Designing a minibinder against an amino acid ABC transporter substrate-binding protein

The target was the substrate-binding protein of an amino acid ABC transporter from Actinomycetes. Proteins of this family capture a nutrient and deliver it to a membrane transporter.

Target sequence: MSHRARAAIAASLIVGLGLAGCGVRPADVDGTLATVEDSGVLRAGVSENPPWSSISGAEPTGSEVTLIERFAARHGAEVEWRAGTEEVLVDALHAGSLDVVVGGLTDATPWLDDAAVSDVYTEVVSPTGETEKHVMLTRAGENGLLMELETFLREEVDG

The site on the target included a loop bearing N49, P50, P51 and W52, a helix bearing S63, T66, L67 and R70, a strand and loop running from T122 to G129, and a helical stretch around V157. The binder was a helical miniprotein of 73 residues.

Starting binder: QKNKKLLEDLTEEEIEKLIDELFKDDPDYTPADKKYYLAVALLYKKIFGSEVTEDDFKDFLKQYKKAVEAKKQ

Folding the sequences together gives this model.
């Protein structure tokens, strides 16, 4: 009876399983996307800027609210909304108590040092004639989450 | 009478008329505002138009108008 043959088979399976899951996609420094998928909750901040977002009613509404709810659903999650001003929400994002912040933000946002800024997902001309290039914010260092959000937005807006 | 038409089936001109009708009595409504509201509405149509009826879209526009009016106060 060869005890060594059983040990070799077991060792090979353990090594193979340990390497399979790590090399395919960008990492989140704090594992945010995995936590969202595991918990079923995406924590999102929303500020008042209609028609992109509105917090005047009982529940948030607007195009960016619907987009984030669809993004979360793609990852098996519901959205837990926190309404507030941009500064309060960005502080919460930086502190790690929110995963994403929306509110009709543009590429002129002052929050570049406090958050990761998505690619521009849409452009509109404002009533004053200025081009608005709209973005969303994620926690700095959560590059997997950011990439998935940017991919989703491209698919929804360009597709 | 309820409209069963999807938002994706509305033309740009039809959406423009809905916006004009909704804001016709607003003294602060300008041609520049109309262009902006139309651009946002067309984006909404592009993203959600296959899932939203015209009646649902009209309700969205009414809620948007209320939010705009609340901001002025």
């Amino acid at each position: 009876m060869s005890h060594r043959a059983r040990a070799a088979i077991a060792a090979s399976l353990i090594v193979g399983l340990g390497l399979a899951g790590c090399g395919v996609r960008p990492a989140d420094v704090d594992g945010t996307l995995a936590t969202v998928e595991d918990s079923g909750v995406l924590r999102a901040g929303v500020s008042e800027n209609p028609p992109w977002s509105s917090i005047s009613g009982a529940e948030p509404t607007g195009s960016e609210v619907t987009l984030i709810e669809r993004f979360a659903a793609r990852h098996g999650a519901e959205v837990e909304w926190r309404a507030g001003t941009e500064e309060v929400l960005v502080d919460a994002l930086h502190a790690g108590s929110l995963d994403v912040v929306v509110g009709g933000l543009t590429d002129a946002t002052p929050w570049l040092d406090d958050a990761a800024v998505s690619d521009v997902y849409t452009e509109v001309v404002s009533p004053t004639g200025e081009t608005e290039k709209h973005v969303m914010l994620t926690r700095a260092g959560e590059n997997g989450l950011l990439m998935e959000l940017e991919t989703f937005l491209r698919e929804e807006v360009d597709g | 009478q309820k409209n069963k038409k999807l938002l994706e089936d509305l033309t740009e001109e039809e959406i423009e008329k809905l916006i004009d009708e909704l804001f016709k009595d607003d003294p602060d409504y300008t041609p520049a505002d109309k262009k902006y509201y139309l651009a946002v509405a067309l984006l909404y149509k592009k993203i959600f138009g296959s899932e939203v009826t015209e009646d649902d879209f009209k309700d969205f526009l009414k809620q948007y108008k209320k939010a705009v009016e609340a901001k002025k106060q």

All structures and changes in binding described here were computed, and none was measured. Each mutant was built on the best design so far, called the baseline, and compared with it.

The first mutant carried V52M, at a binder loop residue with no steady target contact. The prediction was that the binder would bind better with this edit, and it entered the baseline. M52 made no steady contact either, but binder Y44 gained hydrogen bonds to the backbone of target P51 and S63. Binder L43 traded target T122 for V157, while binder I47 left V157 and binder Y36 lost its hydrogen bond to target W52. Any benefit was probably indirect.

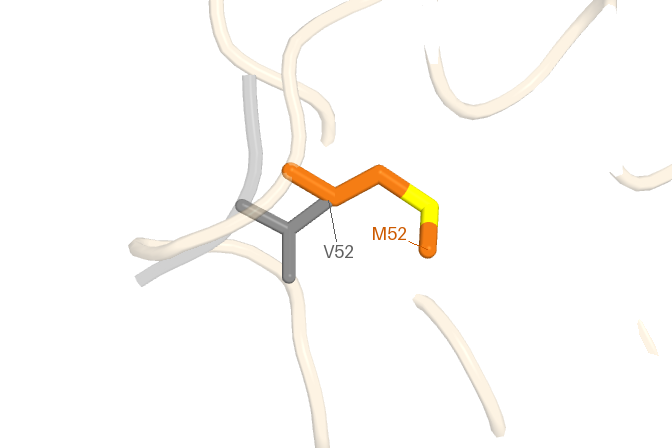
V52M, with the old side chain gray and the new one orange; target residues, blue in the close-ups, are too distant to appear here. These views use one predicted model apiece and draw its polar contacts as dashes; only those that persist from model to model count as bonds in the text.

Next came L43F, M52V and K58F together. Of the old residues, only L43 had steady contacts, with target W52 and V157. The combination seemed to hurt predicted binding, and no reliable bound arrangement emerged. Phenylalanine may have crowded position 43, but the mutant also undid the previous gain, so the cause was unclear.

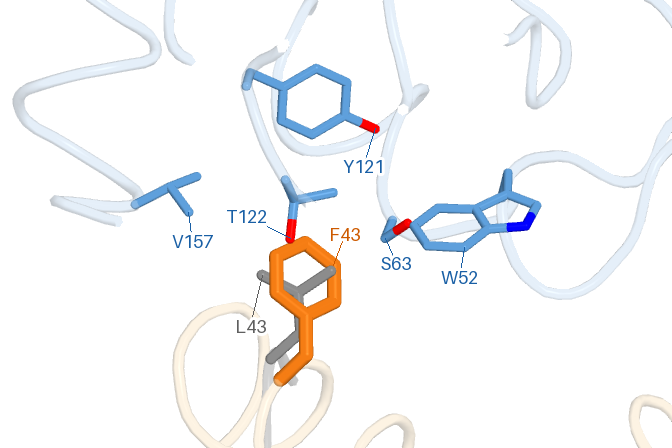
L43F beside target W52, S63, T122 and V157.

Another mutant combined Y36L, L43A and Y64R. Y36 had lain along target V124 to P127 and hydrogen-bonded to E132, L43 had touched target W52 and V157, and Y64 had rested on target P50 and P51. The set was a large downgrade to predicted binding. The binder could not be placed with confidence, plausibly because nonpolar packing was disturbed in several places at once.

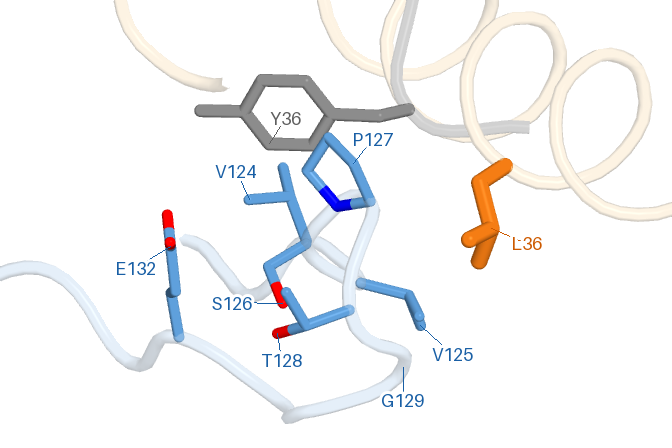
Y36L beside target V124 to G129 and E132.

Y64L alone replaced the ring on the binder's third helix that lay against target P50 and P51. With this edit the binder was expected to bind far better, and it joined the baseline. L64 kept only the contact with P51. A smaller nonpolar side chain may have fitted the proline more comfortably, though the contacts alone did not explain so large a gain.

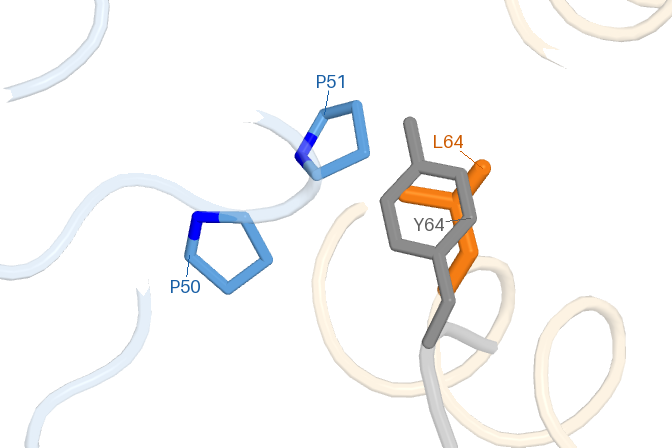
Y64L beside target P50 and P51.

Y36E, I47L and L64V were then tried together. Y36 had touched target V124, S126 and P127, I47 had touched target L67 and made a backbone hydrogen bond with R70, and L64 had met target P51. The changes seemed to hurt predicted binding badly, leaving no dependable model of the complex. Glutamate may have suited the largely nonpolar strand poorly, but its effect could not be separated from the others.

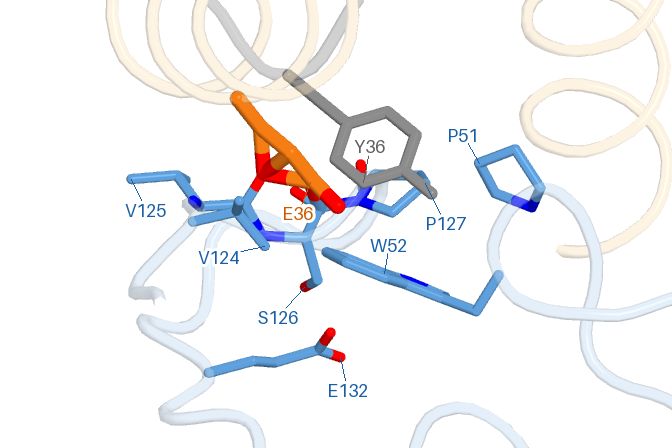
Y36E beside target W52, V124 to P127 and E132.

A67E put a charge where the binder's alanine touched target P50. It proved a neutral edit for predicted binding and was not kept. E67 still touched P50, and binder Y36 added target V125. Glutamate's methylene groups could presumably stand in for alanine.

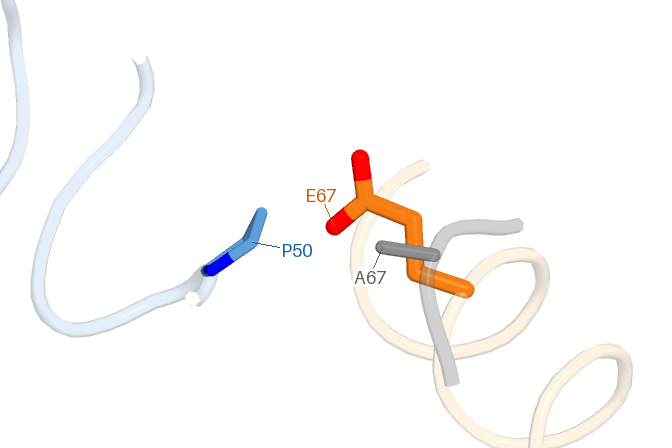
A67E beside target P50.

L18M altered the binder's first helix, at a residue without steady target contact. The mutant was predicted to bind about equally well, and the baseline stood. Methionine likewise stayed clear of the interface.

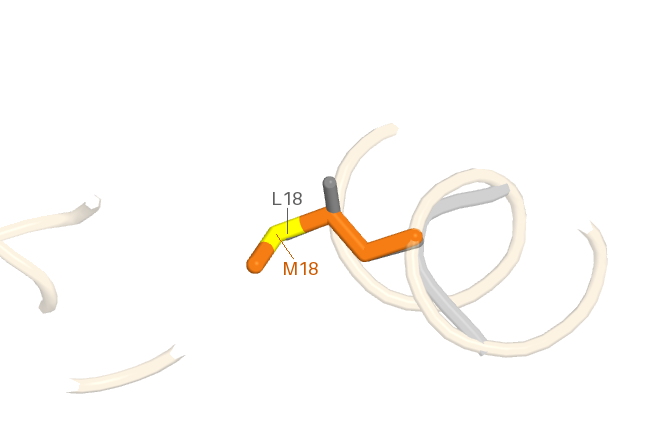
L18M, with no target residue near enough to draw.

L18F placed a ring at the same noncontacting position. The change seemed to do nothing to predicted binding and was set aside. F18 found no target partner, suggesting that swaps among nonpolar residues here mattered little.

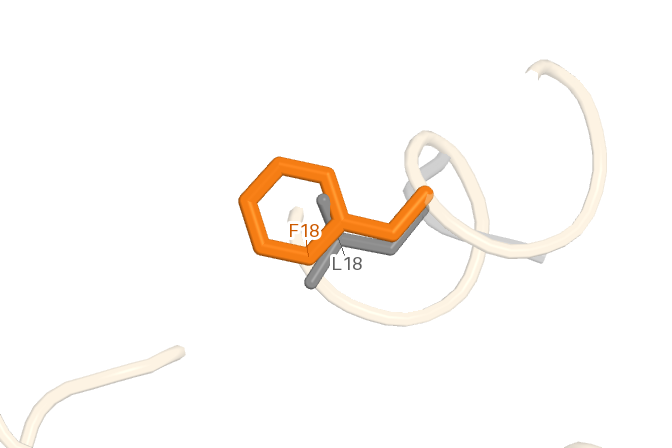
L18F, with no target residue close enough to show.

K35R, Y44L and I47Y came as a group. K35 had touched target V125, Y44 had packed against target P51 and S63 and hydrogen-bonded to their backbone, and I47 had met target L67 and R70. This was a large downgrade in predicted binding. The binder shifted, with Y47 reaching target L153 and E156, L44 keeping only S63, and R35 losing contact. Binder Y36 gained target P51 and W52, but binder L43, F48 and F60 each lost a partner. The new contacts apparently could not repay the losses.

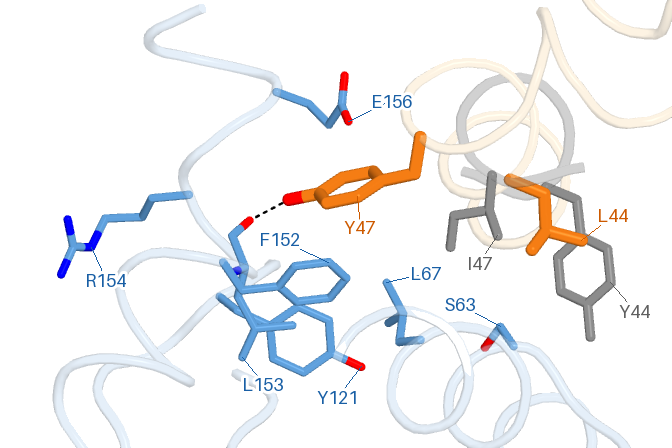
I47Y and Y44L beside target S63, L67, L153 and E156.

Y44M changed only the tyrosine that bridged target P51 and S63. The binder was predicted to bind far worse with it. M44 touched S63 but lost P51 and the backbone hydrogen bonds. Methionine has neither a ring nor a hydroxyl, so greasy bulk alone was probably insufficient here.

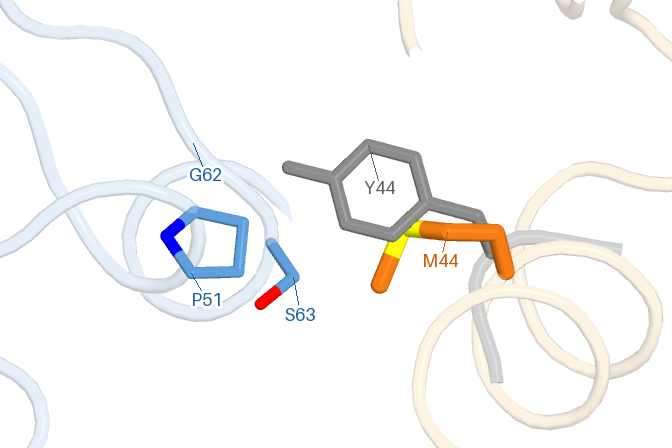
Y44M beside target P51, G62 and S63.

Y36F removed the hydroxyl from the ring lying on target V124, S126 and P127. It seemed to make little difference to predicted binding and was not adopted. F36 kept those contacts and added target P51 and V125, while binder L64 picked up target P50. The hydroxyl appeared dispensable.

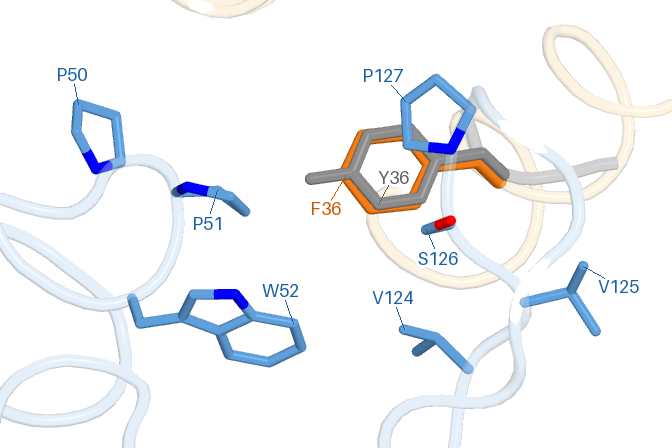
Y36F beside target P51 and V124 to P127.

Y36S replaced that same ring, on target V124, S126 and P127, with a short polar side chain. It amounted to a severe downgrade in predicted binding, with no credible placement of the binder. Serine was probably too small to cover the strand and loop.

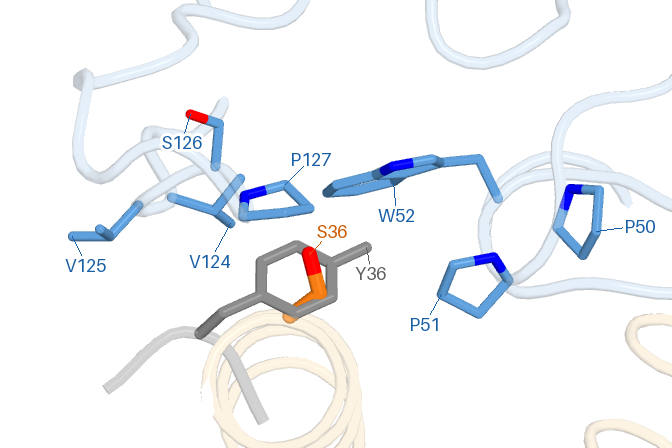
Y36S beside target P51, W52 and V124 to P127.

A39G, A41G and A67E were made together. A39 had touched target V124, A41 had no steady partner, and A67 had touched target P50. The binder was expected to bind better, and all three edits passed into the baseline. G39 only grazed V124, G41 remained out of contact, E67 stayed on P50, and binder Y36 gained target V125. Since A67E alone had been neutral, the glycines or the combination probably mattered. Glycine usually destabilizes helices, and the contacts offered no clear explanation.

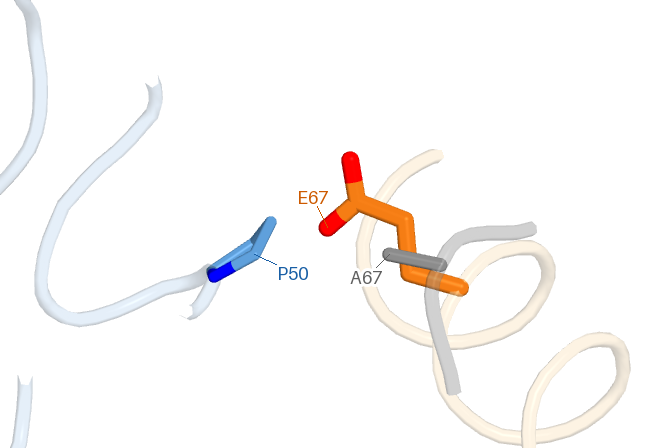
A67E beside target P50.

E51L removed the binder loop's salt bridge with target R70. The change seemed to leave predicted binding about where it was, so E51 stayed. L51 scarcely reached R70, and binder I47 gained target S63. Salt bridges exposed to water often contribute little, which may have been true here.

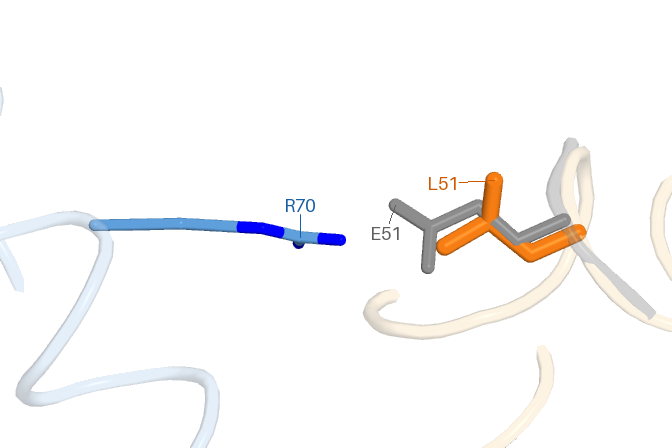
E51L beside target R70.

V40I, I47K and E51R followed. V40 had touched target P51, I47 had packed against target T66 and L67 with its backbone bonded to R70, and E51 had paired with that arginine. The trio was a large downgrade to predicted binding and gave no trustworthy bound structure. Added positive charges near R70 may have been repelled, although no edit was isolated.

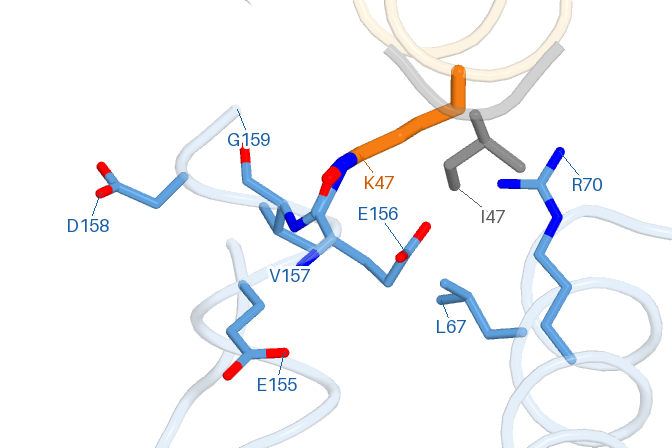
I47K beside target L67, R70 and E155 to G159.

A32M, F48T and K71R made up another mutant. A32 had skimmed target V125 to G129, F48 had packed against target S63 and T66, and K71 had hydrogen-bonded to target N49. With these edits the binder was predicted to bind worse. M32 settled on P127 and G129, but T48 kept only T66, R71 lost contact, and binder Y36 left V125. The losses probably outweighed the added packing.

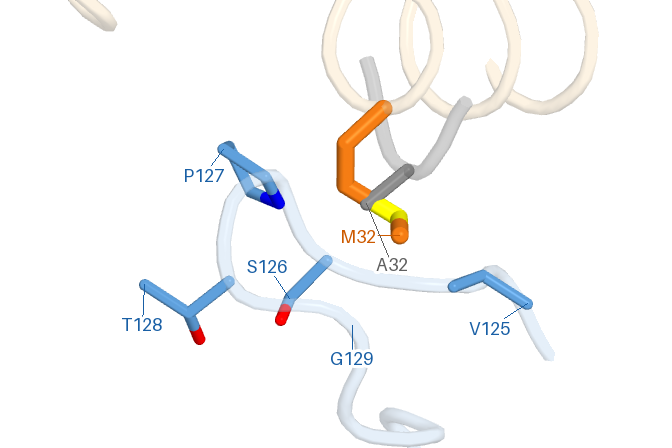
A32M beside target V125 to G129.

Y44T shortened the residue that packed against target P51 and S63 and hydrogen-bonded to the P51 backbone. The change seemed to hurt predicted binding. T44 made no steady target contact. Threonine has a hydroxyl but apparently lacked the reach to use it, and like methionine it failed to hold P51.

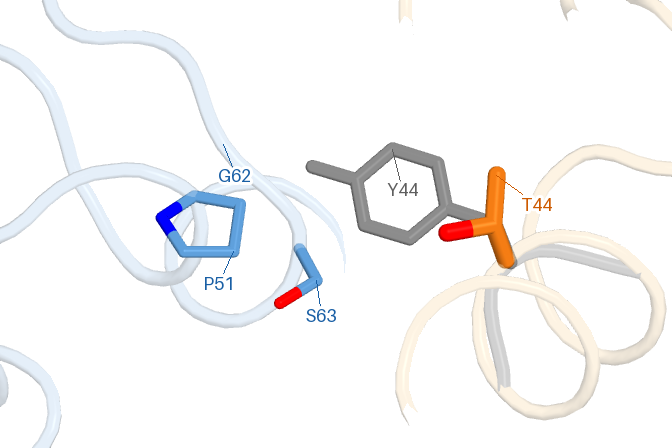
Y44T beside target P51, G62 and S63.

I47S changed the residue lying against target T66 and L67, whose backbone bonded to R70. It was a steep downgrade in predicted binding, and the binder's position became uncertain. Serine retains the same backbone groups, so the loss of nonpolar packing was the likelier cause.

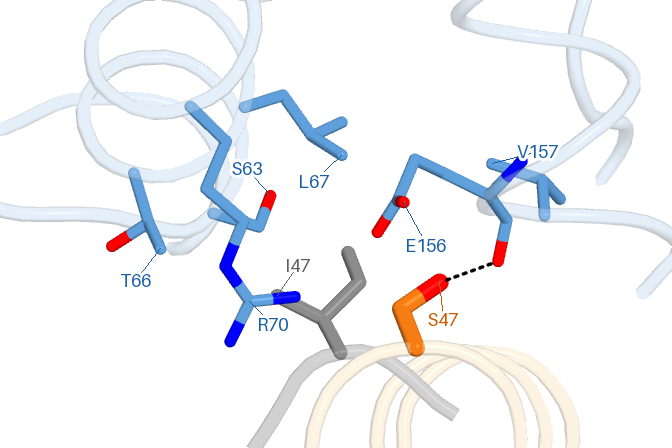
I47S beside target S63, T66, L67, R70 and V157.

Y36R exchanged the ring on target V124 to P127 for a long, charged side chain. The mutant was expected to bind about equally well, and the baseline was retained. R36 packed along V125 to P127, hydrogen-bonded to the V125 backbone and formed a salt bridge with target E132. Binder V40 gained target V124, and binder K71 gained target P127. Arginine's length and flat tip apparently substituted for a ring.

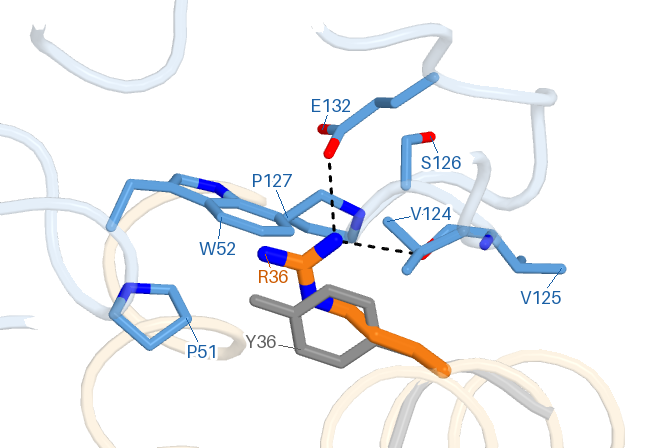
Y36R beside target V124 to P127 and E132.

The best design overall carried A39G, A41G, V52M, Y64L and A67E. It was predicted to bind far better than the start, with a confidently modelled interface.

Final binder: QKNKKLLEDLTEEEIEKLIDELFKDDPDYTPADKKYYLGVGLLYKKIFGSEMTEDDFKDFLKQLKKEVEAKKQ

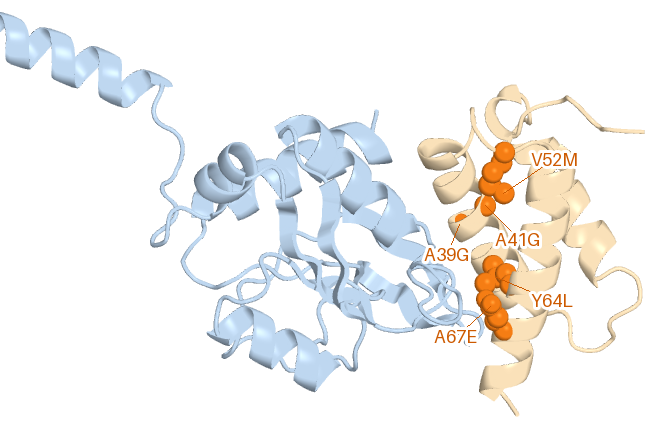
The final complex, with the target pale blue, the binder pale orange and the side chains that differ from the start as orange spheres.

For this target, the predictions favored an interface carried by the binder's second helix and supported by its third. Position 36 needed a large side chain along target V124 to P127, with tyrosine, phenylalanine and arginine serving about equally. Position 44 favored tyrosine, which could both pack against target P51 and bond to its backbone. Position 47 favored isoleucine against target T66 and L67, and position 64 favored leucine over tyrosine against target P51.

The evidence for binder L43, F48 and K71, and for glycines at 39 and 41, came only from combined edits, while M52 seemed to help indirectly. Positions 18, 51 and 67 tolerated the single substitutions tried. The predictions argued against serine at 36 or 47 and against methionine or threonine at 44, and, less certainly, against bulk at 47 or added positive charge near target R70.